Side-chain changes in a minibinder against archaeal ribosomal protein eS6

The starting design was an 80-residue helical minibinder that rested its first two helices on small ribosomal subunit protein eS6 from a Micrarchaeota archaeon. All structures and shifts in binding described here were computed, and none was checked by experiment.

Target sequence (possibly a single domain): MRVMQLIIADPKNGKSYKVEIPKDKEVEFVGKKIGDKVDGGVVGAAGYELELTGGSDDSGFPMRSDVAGQRKIRALLTKGVGYHTKEKGMQRKKVVRGNTYSSSIVQINAKIVKAGPIALDELFKSEGKKEEKK

Starting binder: GSPYEEREDRRYRERADALIRFMRKELREGMSPEKVLEANEMVFEIFKRRNPRFGEKYFRYFMREFEEQVRRERRRRGRQ

The two are predicted to dock like this:
């Protein structure tokens, strides 16, 4: 069974928190787009507001904010700045996902835009027995 | 209790009090009681996994306050 994970970035301290999204709460993400807000309470971050920033599907293909929809597409991408001589005239097609979340997305990236009353360090730390002090 | 358990009890009390203050604000601002409860239940599931005794103790404490606050908000709206 596939587990949808939410990675919450805290811009104030630069930390990220990995959270397993409960199966019954995955519906809260399906249909949303990169840039949408989600109530952190749906994953247990009571009082938080999160902004969706990206994600990747079960094959590792990334979502792009500039591609509409939720399907995998082969997008024609230009190379970065400064063509290398061996790549002259080359265009690359890359498989990407659109900007809309679907059940095929297994990793969702978000950032905190409004903090709740309990620090995420107290909720989502991976080292359980060390969490008695702040 | 041991000094260690007394410190844990105080920590969980403080967390529950913070959640109660925030829950009161959310309910007064019109957030649905169901939505508020679901979010806080998840927090207390995390607390119970880490400390079953104090997680359960302070979940019951939170629930008592939640139910009272919901009743207060319903009476306030029904009288205005």
């Amino acid at each position: 069974m596939r587990v949808m994970q939410l990675i919450i970035a805290d811009p104030k301290n630069g930390k990220s928190y990995k959270v397993e999204i409960p199966k019954d709460k995955e519906v809260e993400f399906v249909g949303k787009k990169i840039g949408d807000k989600v109530d952190g309470g749906v994953v247990g971050a009571a009082g938080y507001e999160l902004e969706l920033t990206g994600g990747s599907d079960d094959s590792g293909f990334p979502m792009r904010s500039d591609v509409a929809g939720q399907r995998k597409i082969r997008a024609l991408l230009t190379k970065g700045v400064g063509y290398h001589t061996k790549e002259k005239g080359m265009q690359r097609k890359k498989v990407v996902r659109g900007n809309t979340y679907s059940s095929s997305i297994v990793q969702i990236n978000a950032k905190i835009v409004k903090a709740g009353p309990i620090a995420l360090d107290e909720l989502f730390k991976s080292e359980g027995k060390k969490e008695e002090k702040k | 209790g041991s000094p260690y358990e007394e410190r844990e009890d105080r920590r969980y009390r403080e967390r529950a009090d913070a959640l109660i203050r925030f829950m009161r604000k959310e309910l007064r601002e019109g957030m649905s009681p169901e939505k508020v409860l679901e979010a806080n239940e998840m927090v207390f599931e995390i607390f119970k996994r880490r400390n079953p005794r104090f997680g359960e103790k302070y979940f019951r404490y939170f629930m008592r306050e939640f139910e009272e606050q919901v009743r207060r908000e319903r009476r306030r709206r029904g009288r205005q």

On binder helix 1, R15 and L19 lay against target I118, with R15 also forming a salt bridge to target E122, while F22 covered target G47 and P117. On helix 2, A39 and M42 sat along the target's G41–G44 stretch, and E38 paired with target K25. Further along, binder V43 met target L123, I46 met target L123 and F124, and R50 hydrogen-bonded to the backbone of target E122 and L123.

Each candidate was made from the running best and compared with it. Residues belong to the binder unless labelled as the target's.

1. R11E reversed a charge on helix 1, where the arginine had no lasting target contact. The candidate ranked worse and could not be placed reliably on the target. Contacts did not explain this, though an acid may be unwelcome near target E122.

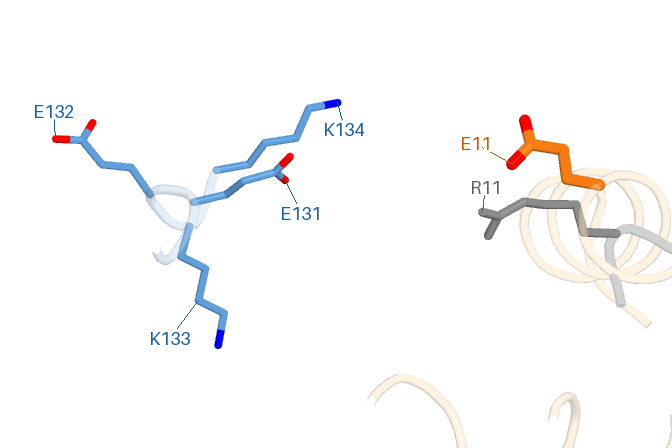
R11E near target E131, E132, K133 and K134, with the old side chain gray, the new one orange and target residues blue. These views use one predicted model apiece and draw its polar contacts as dashes; the discussion ignores those that don't recur across predictions.

2. E38A and F47H, both on helix 2, replaced the salt-bridge partner of target K25 and a ring that grazed target I118 and L123. Predicted binding was reduced, and the pose became uncertain. Losing the charge pair or adding polarity beside hydrophobic residues could each have been responsible.

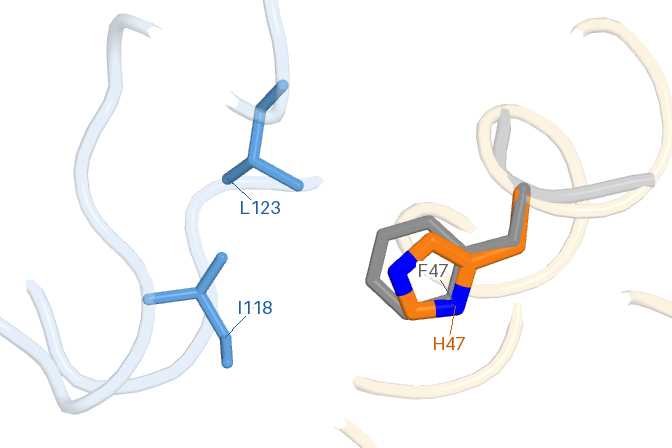
F47H overlaid on the earlier pose, beside target I118 and L123.

3. N40D placed an acid on helix 2, where the asparagine brushed target A46, and Y61R replaced a helix 3 tyrosine with no regular target contact. The pair ranked lower, without a dependable pose. Such sparse contacts offered no explanation.

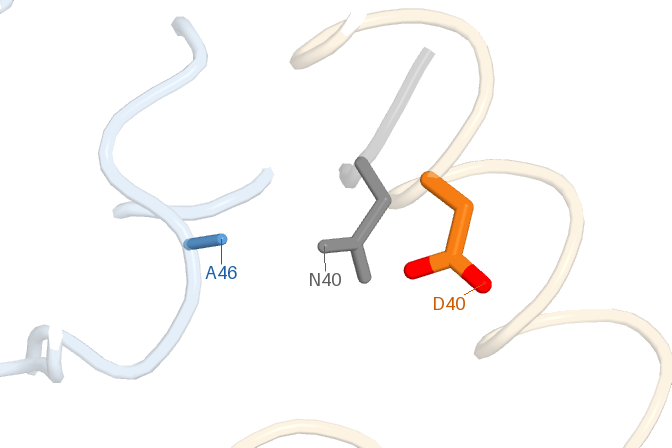
N40D overlaid on the earlier pose, beside target A46.

4. F22P removed the helix 1 ring lying on target G47 and P117, and N40H altered the light contact with target A46. The result was a predicted loss, with the binder's placement unresolved. Proline may have disrupted the helix, though its effect was not isolated.

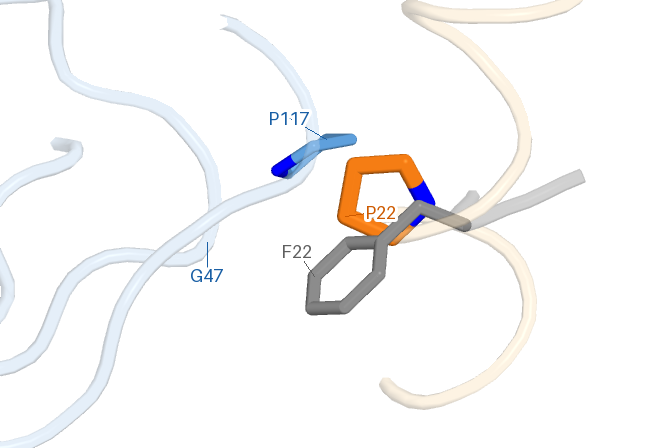
F22P overlaid on the earlier pose, with target G47 and P117.

5. R50E replaced the helix 2 arginine that hydrogen-bonded to the backbone of target E122 and L123. The modelled interaction got weaker, and no trustworthy pose emerged. Glutamate cannot donate hydrogen bonds to backbone carbonyls, which probably cost the binder an anchor.

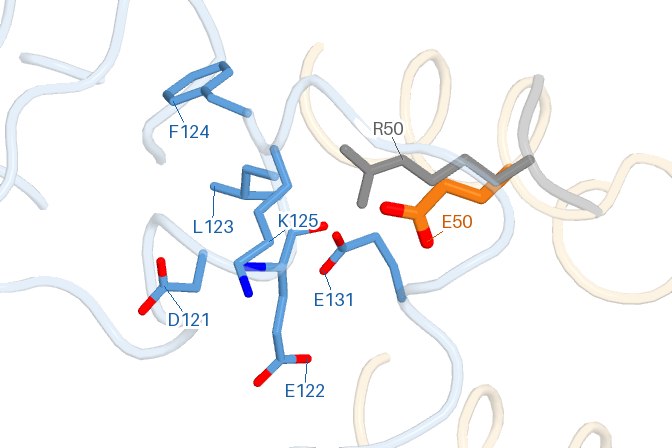
R50E overlaid on the earlier pose, near target E122, L123 and K125.

6. F54L and E65A shortened two helix 3 side chains, neither in steady contact with the target. This candidate ranked far better and became the running best, carrying both changes forward. The new residues also stayed off the target, and R15 stopped packing against target E122. Contacts did not account for the gain; one or both changes may have helped the binder's own fold.

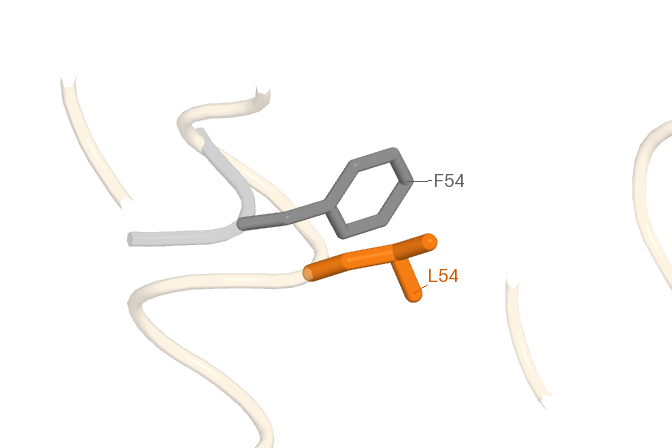
F54L, with no target residue close enough to be drawn.

7. I46R put a long, charged side chain on helix 2, where isoleucine rested on target L123. Predicted binding was improved, and R46 joined the running best. The arginine lay against target F124 and formed a salt bridge with target E127. It seemed to suit this spot by offering both a nonpolar stem for the ring and a positive tip for the acid.

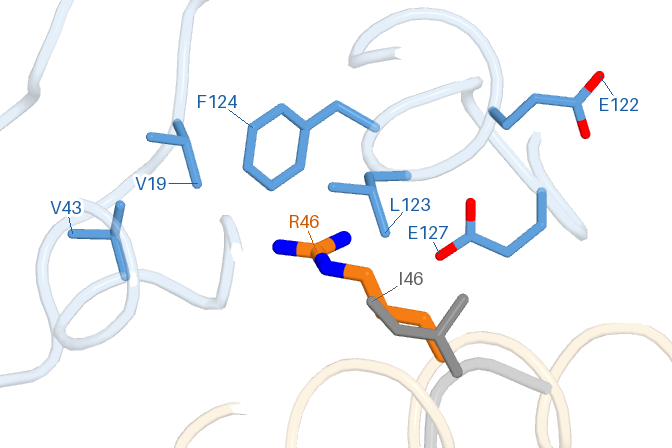
I46R among target L123, F124 and E127.

8. R46A cut back the arginine that engaged target F124 and E127. The candidate ranked far lower. Alanine reached only target L123. Elsewhere, K35 paired with target E28 and F47 settled against target I118, while E26 came near the like-charged target D39. The added contacts apparently could not make up for the arginine's reach and charge.

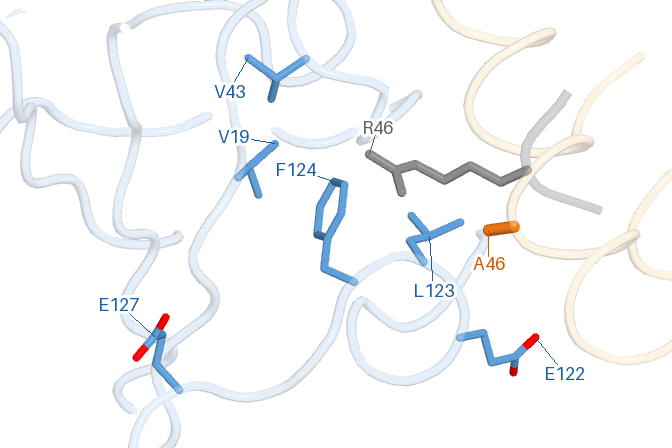
R46A with target L123, F124 and E127.

9. L19F and V43I enlarged two hydrophobic residues, the first on helix 1 against target I118 and the second on helix 2 against target L123. A large predicted loss followed, and the binder had no well-defined placement. Either site may have lacked room for extra bulk.

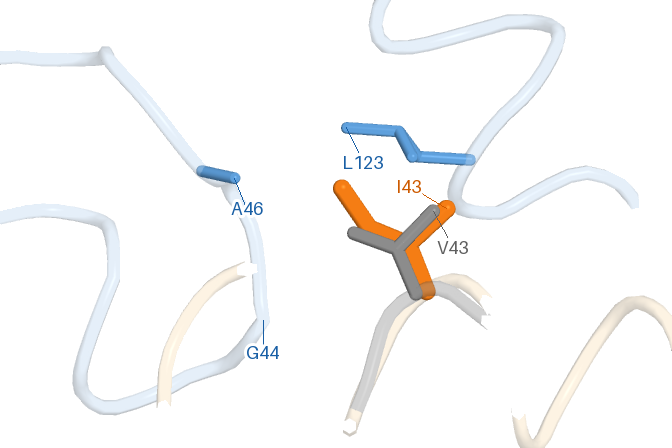
V43I overlaid on the earlier pose, near target G44, A46 and L123.

10. E38K reversed a charge that paired with target K25 but also lay near the acidic target D24, while V43I enlarged the residue on target L123. The combination ranked far worse. K38 only skimmed target D24 and K25, and I43 touched target G44 as well as L123, while A39 lost contact with target A46. The broken salt bridge or crowding by isoleucine could explain the drop; neither change was tested alone.

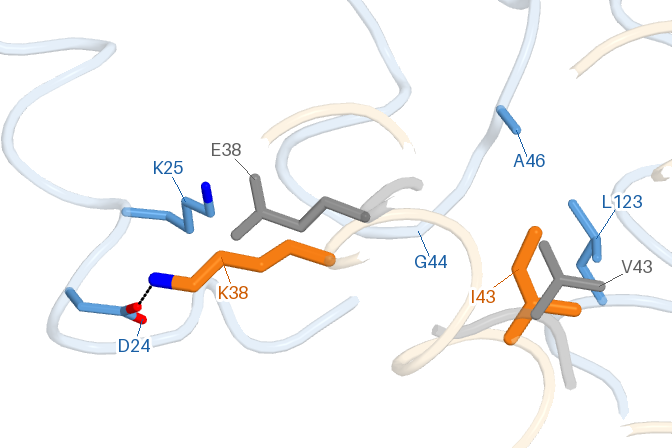
V43I and E38K with target D24, K25, G44, A46 and L123.

11. R11Q and R50E replaced two arginines. In the running best, R11 formed a salt bridge with target E122 and lay near the like-charged target K125, while R50 bonded to the backbone of target E122 and L123 and leaned on K125. Predicted binding was reduced. Q11 made no persistent contact, and E50 traded the backbone bonds for a salt bridge with target K125. That new pair was apparently too little to replace what the arginines had provided.

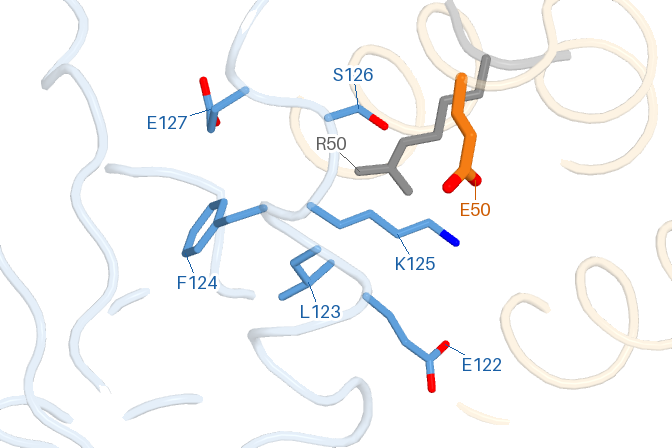
R50E beside target E122, L123, F124 and K125.

12. L19S and M42Q made two hydrophobic positions polar: L19 lay on target I118, and M42, on helix 2, lay on target V42, V43 and G44. The modelled interaction got much weaker, with no credible pose. Stripping nonpolar cover from these target surfaces was a likely cause, though the two effects could not be separated.

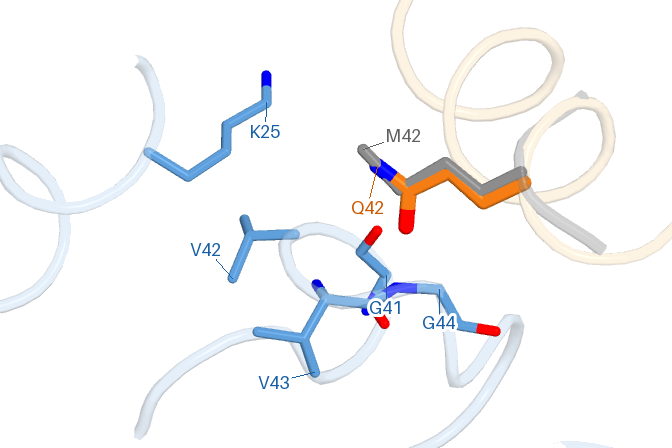
M42Q overlaid on the earlier pose, near target K25 and G41–G44.

13. A39M lengthened the small helix 2 residue facing target G41 and A46. It ranked far lower. Methionine kept both contacts, and F22 gained one with target A46, so no lost contact explained the result. The helix probably approached too closely here to hold a long side chain comfortably.

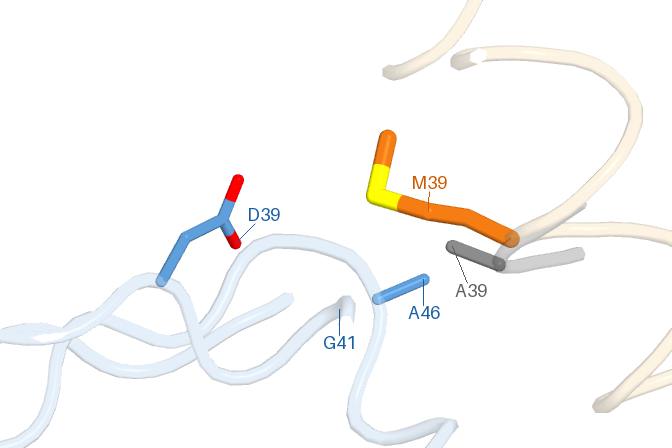
A39M with target D39, G41 and A46.

14. M42Y put an aromatic ring where methionine met target V42, V43 and G44, and R50M removed the group that bonded to the backbone of target E122 and L123. Predicted binding was sharply reduced, and the pose was unreliable. A rigid ring may have fitted poorly, and methionine could not supply arginine's hydrogen bonds.

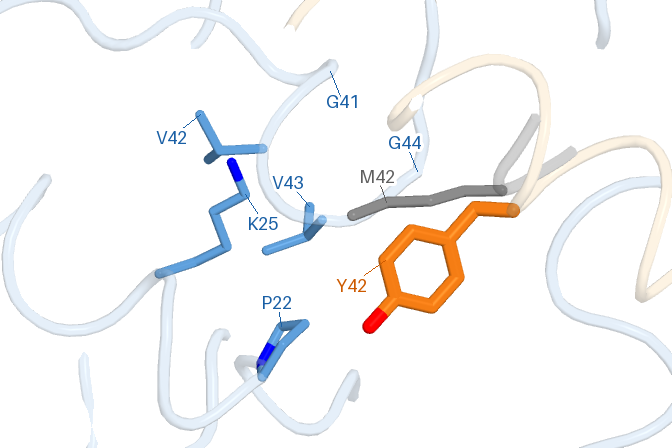
M42Y near target P22, K25 and G41–G44.

15. F22M and E26R altered neighbouring turns of helix 1, where F22 covered target G47 and P117 and E26 lightly touched target G47. The candidate ranked much worse and could not be positioned with any certainty. One possibility was repulsion between R26 and nearby target K114, but no contacts were available to confirm it.

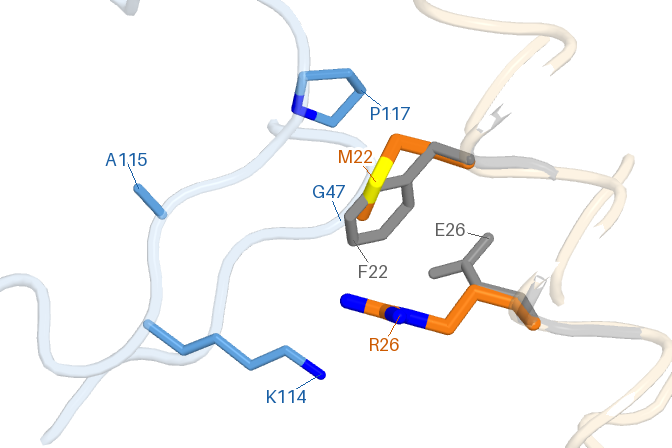
F22M and E26R overlaid on the earlier pose, with target G47, K114 and P117.

16. R21E reversed a helix 1 charge that had no consistent target partner. This gave a predicted loss. The glutamate found no partner either, leaving the result unexplained by contacts; overall charge or interactions within the binder may have mattered.

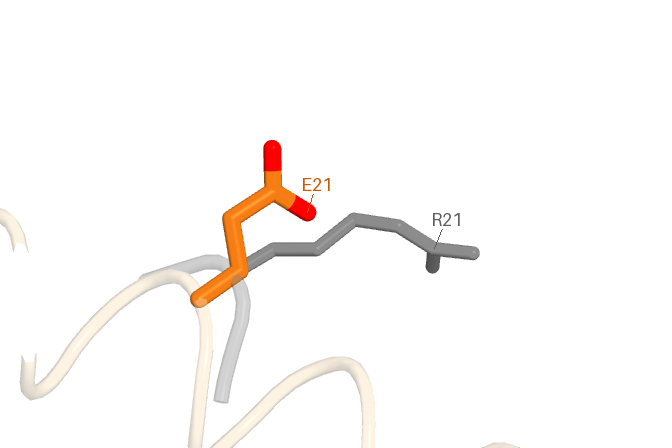
R21E, with no target residue within drawing range.

17. R11K shortened the side chain paired with target E122, and M42Q made the residue on target V42, V43 and G44 polar. The modelled interaction got weaker. K11 kept the charge but lost the salt bridge. Q42 hydrogen-bonded to the backbone of target G41, V42 and G44, but packed only against G44. Arginine's reach, methionine's nonpolar surface or both seemed to be worth more than the new bonds.

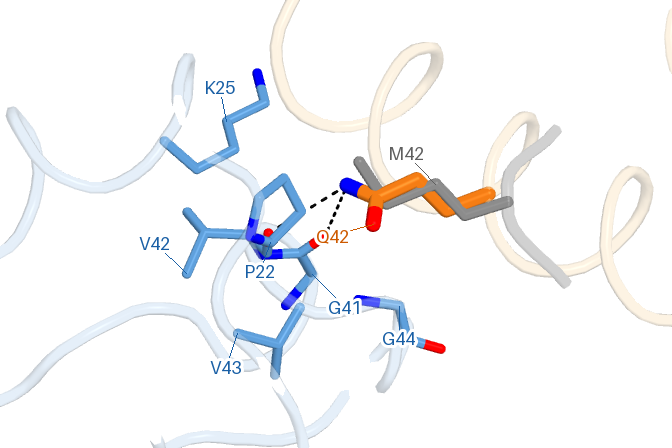
M42Q beside target K25 and G41–G44.

18. R15L and F22N were both on helix 1. R15 lay on target I118 and paired with target E122, close to the like-charged target K125, while F22 covered target G47 and P117. The candidate ranked higher, and both changes entered the running best. L15 nestled against target I118 and E122, and N22 kept contact with target P117 alone. Leucine may have preserved packing while easing repulsion, as R11 still paired with target E122, but neither change could be credited separately.

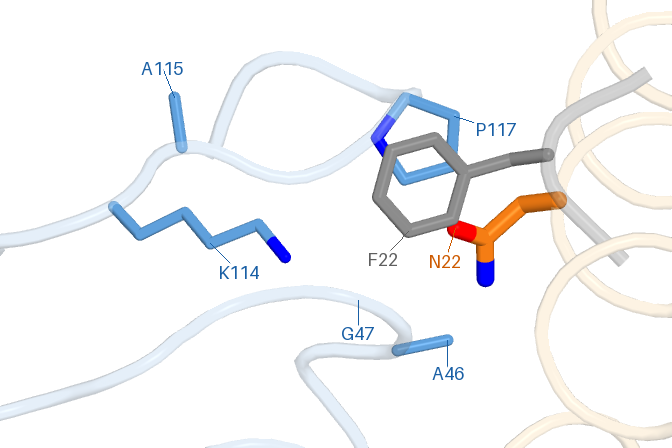
F22N near target A46, G47, K114 and P117.

Candidate 18 was the best design overall. It carried R15L, F22N, I46R, F54L and E65A, ranked far better than the start, and had a confidently predicted interface.

Final binder: GSPYEEREDRRYRELADALIRNMRKELREGMSPEKVLEANEMVFERFKRRNPRLGEKYFRYFMRAFEEQVRRERRRRGRQ

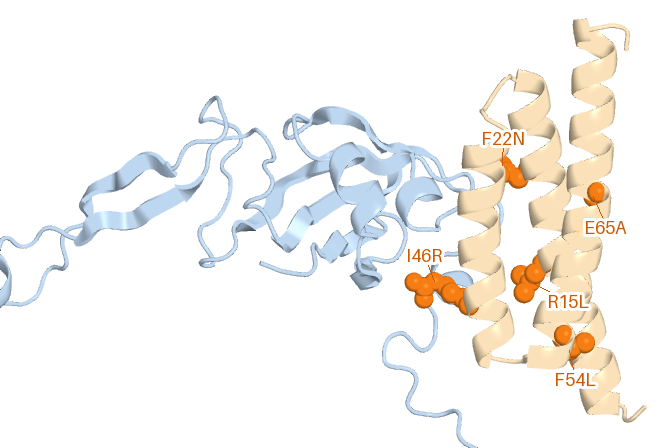
The final complex, with the target pale blue, the binder pale orange and side chains that differ from the start as orange spheres.

For this target, the predictions favored a hydrophobic centre with charged residues around it. Single changes gave the clearest guidance: arginine at binder position 46 for target F124 and E127, arginine at 50 for the backbone around target E122 and L123, and a small alanine at 39 against target G41 and A46. Paired changes suggested keeping moderately sized hydrophobic residues, with L15 and L19 on target I118, M42 on target V42–G44 and V43 on target L123. They also supported E38 for target K25 and R11 for target E122. Position 22, beside target P117, did not require a ring, at least alongside L15.

The predictions disfavored acids at binder positions 11, 21 and 50, extra bulk at 39 and, less certainly, bulkier or polar residues at 19 and 42 and isoleucine at 43. They also favored L54 and A65 together, even though neither held a steady contact with the target.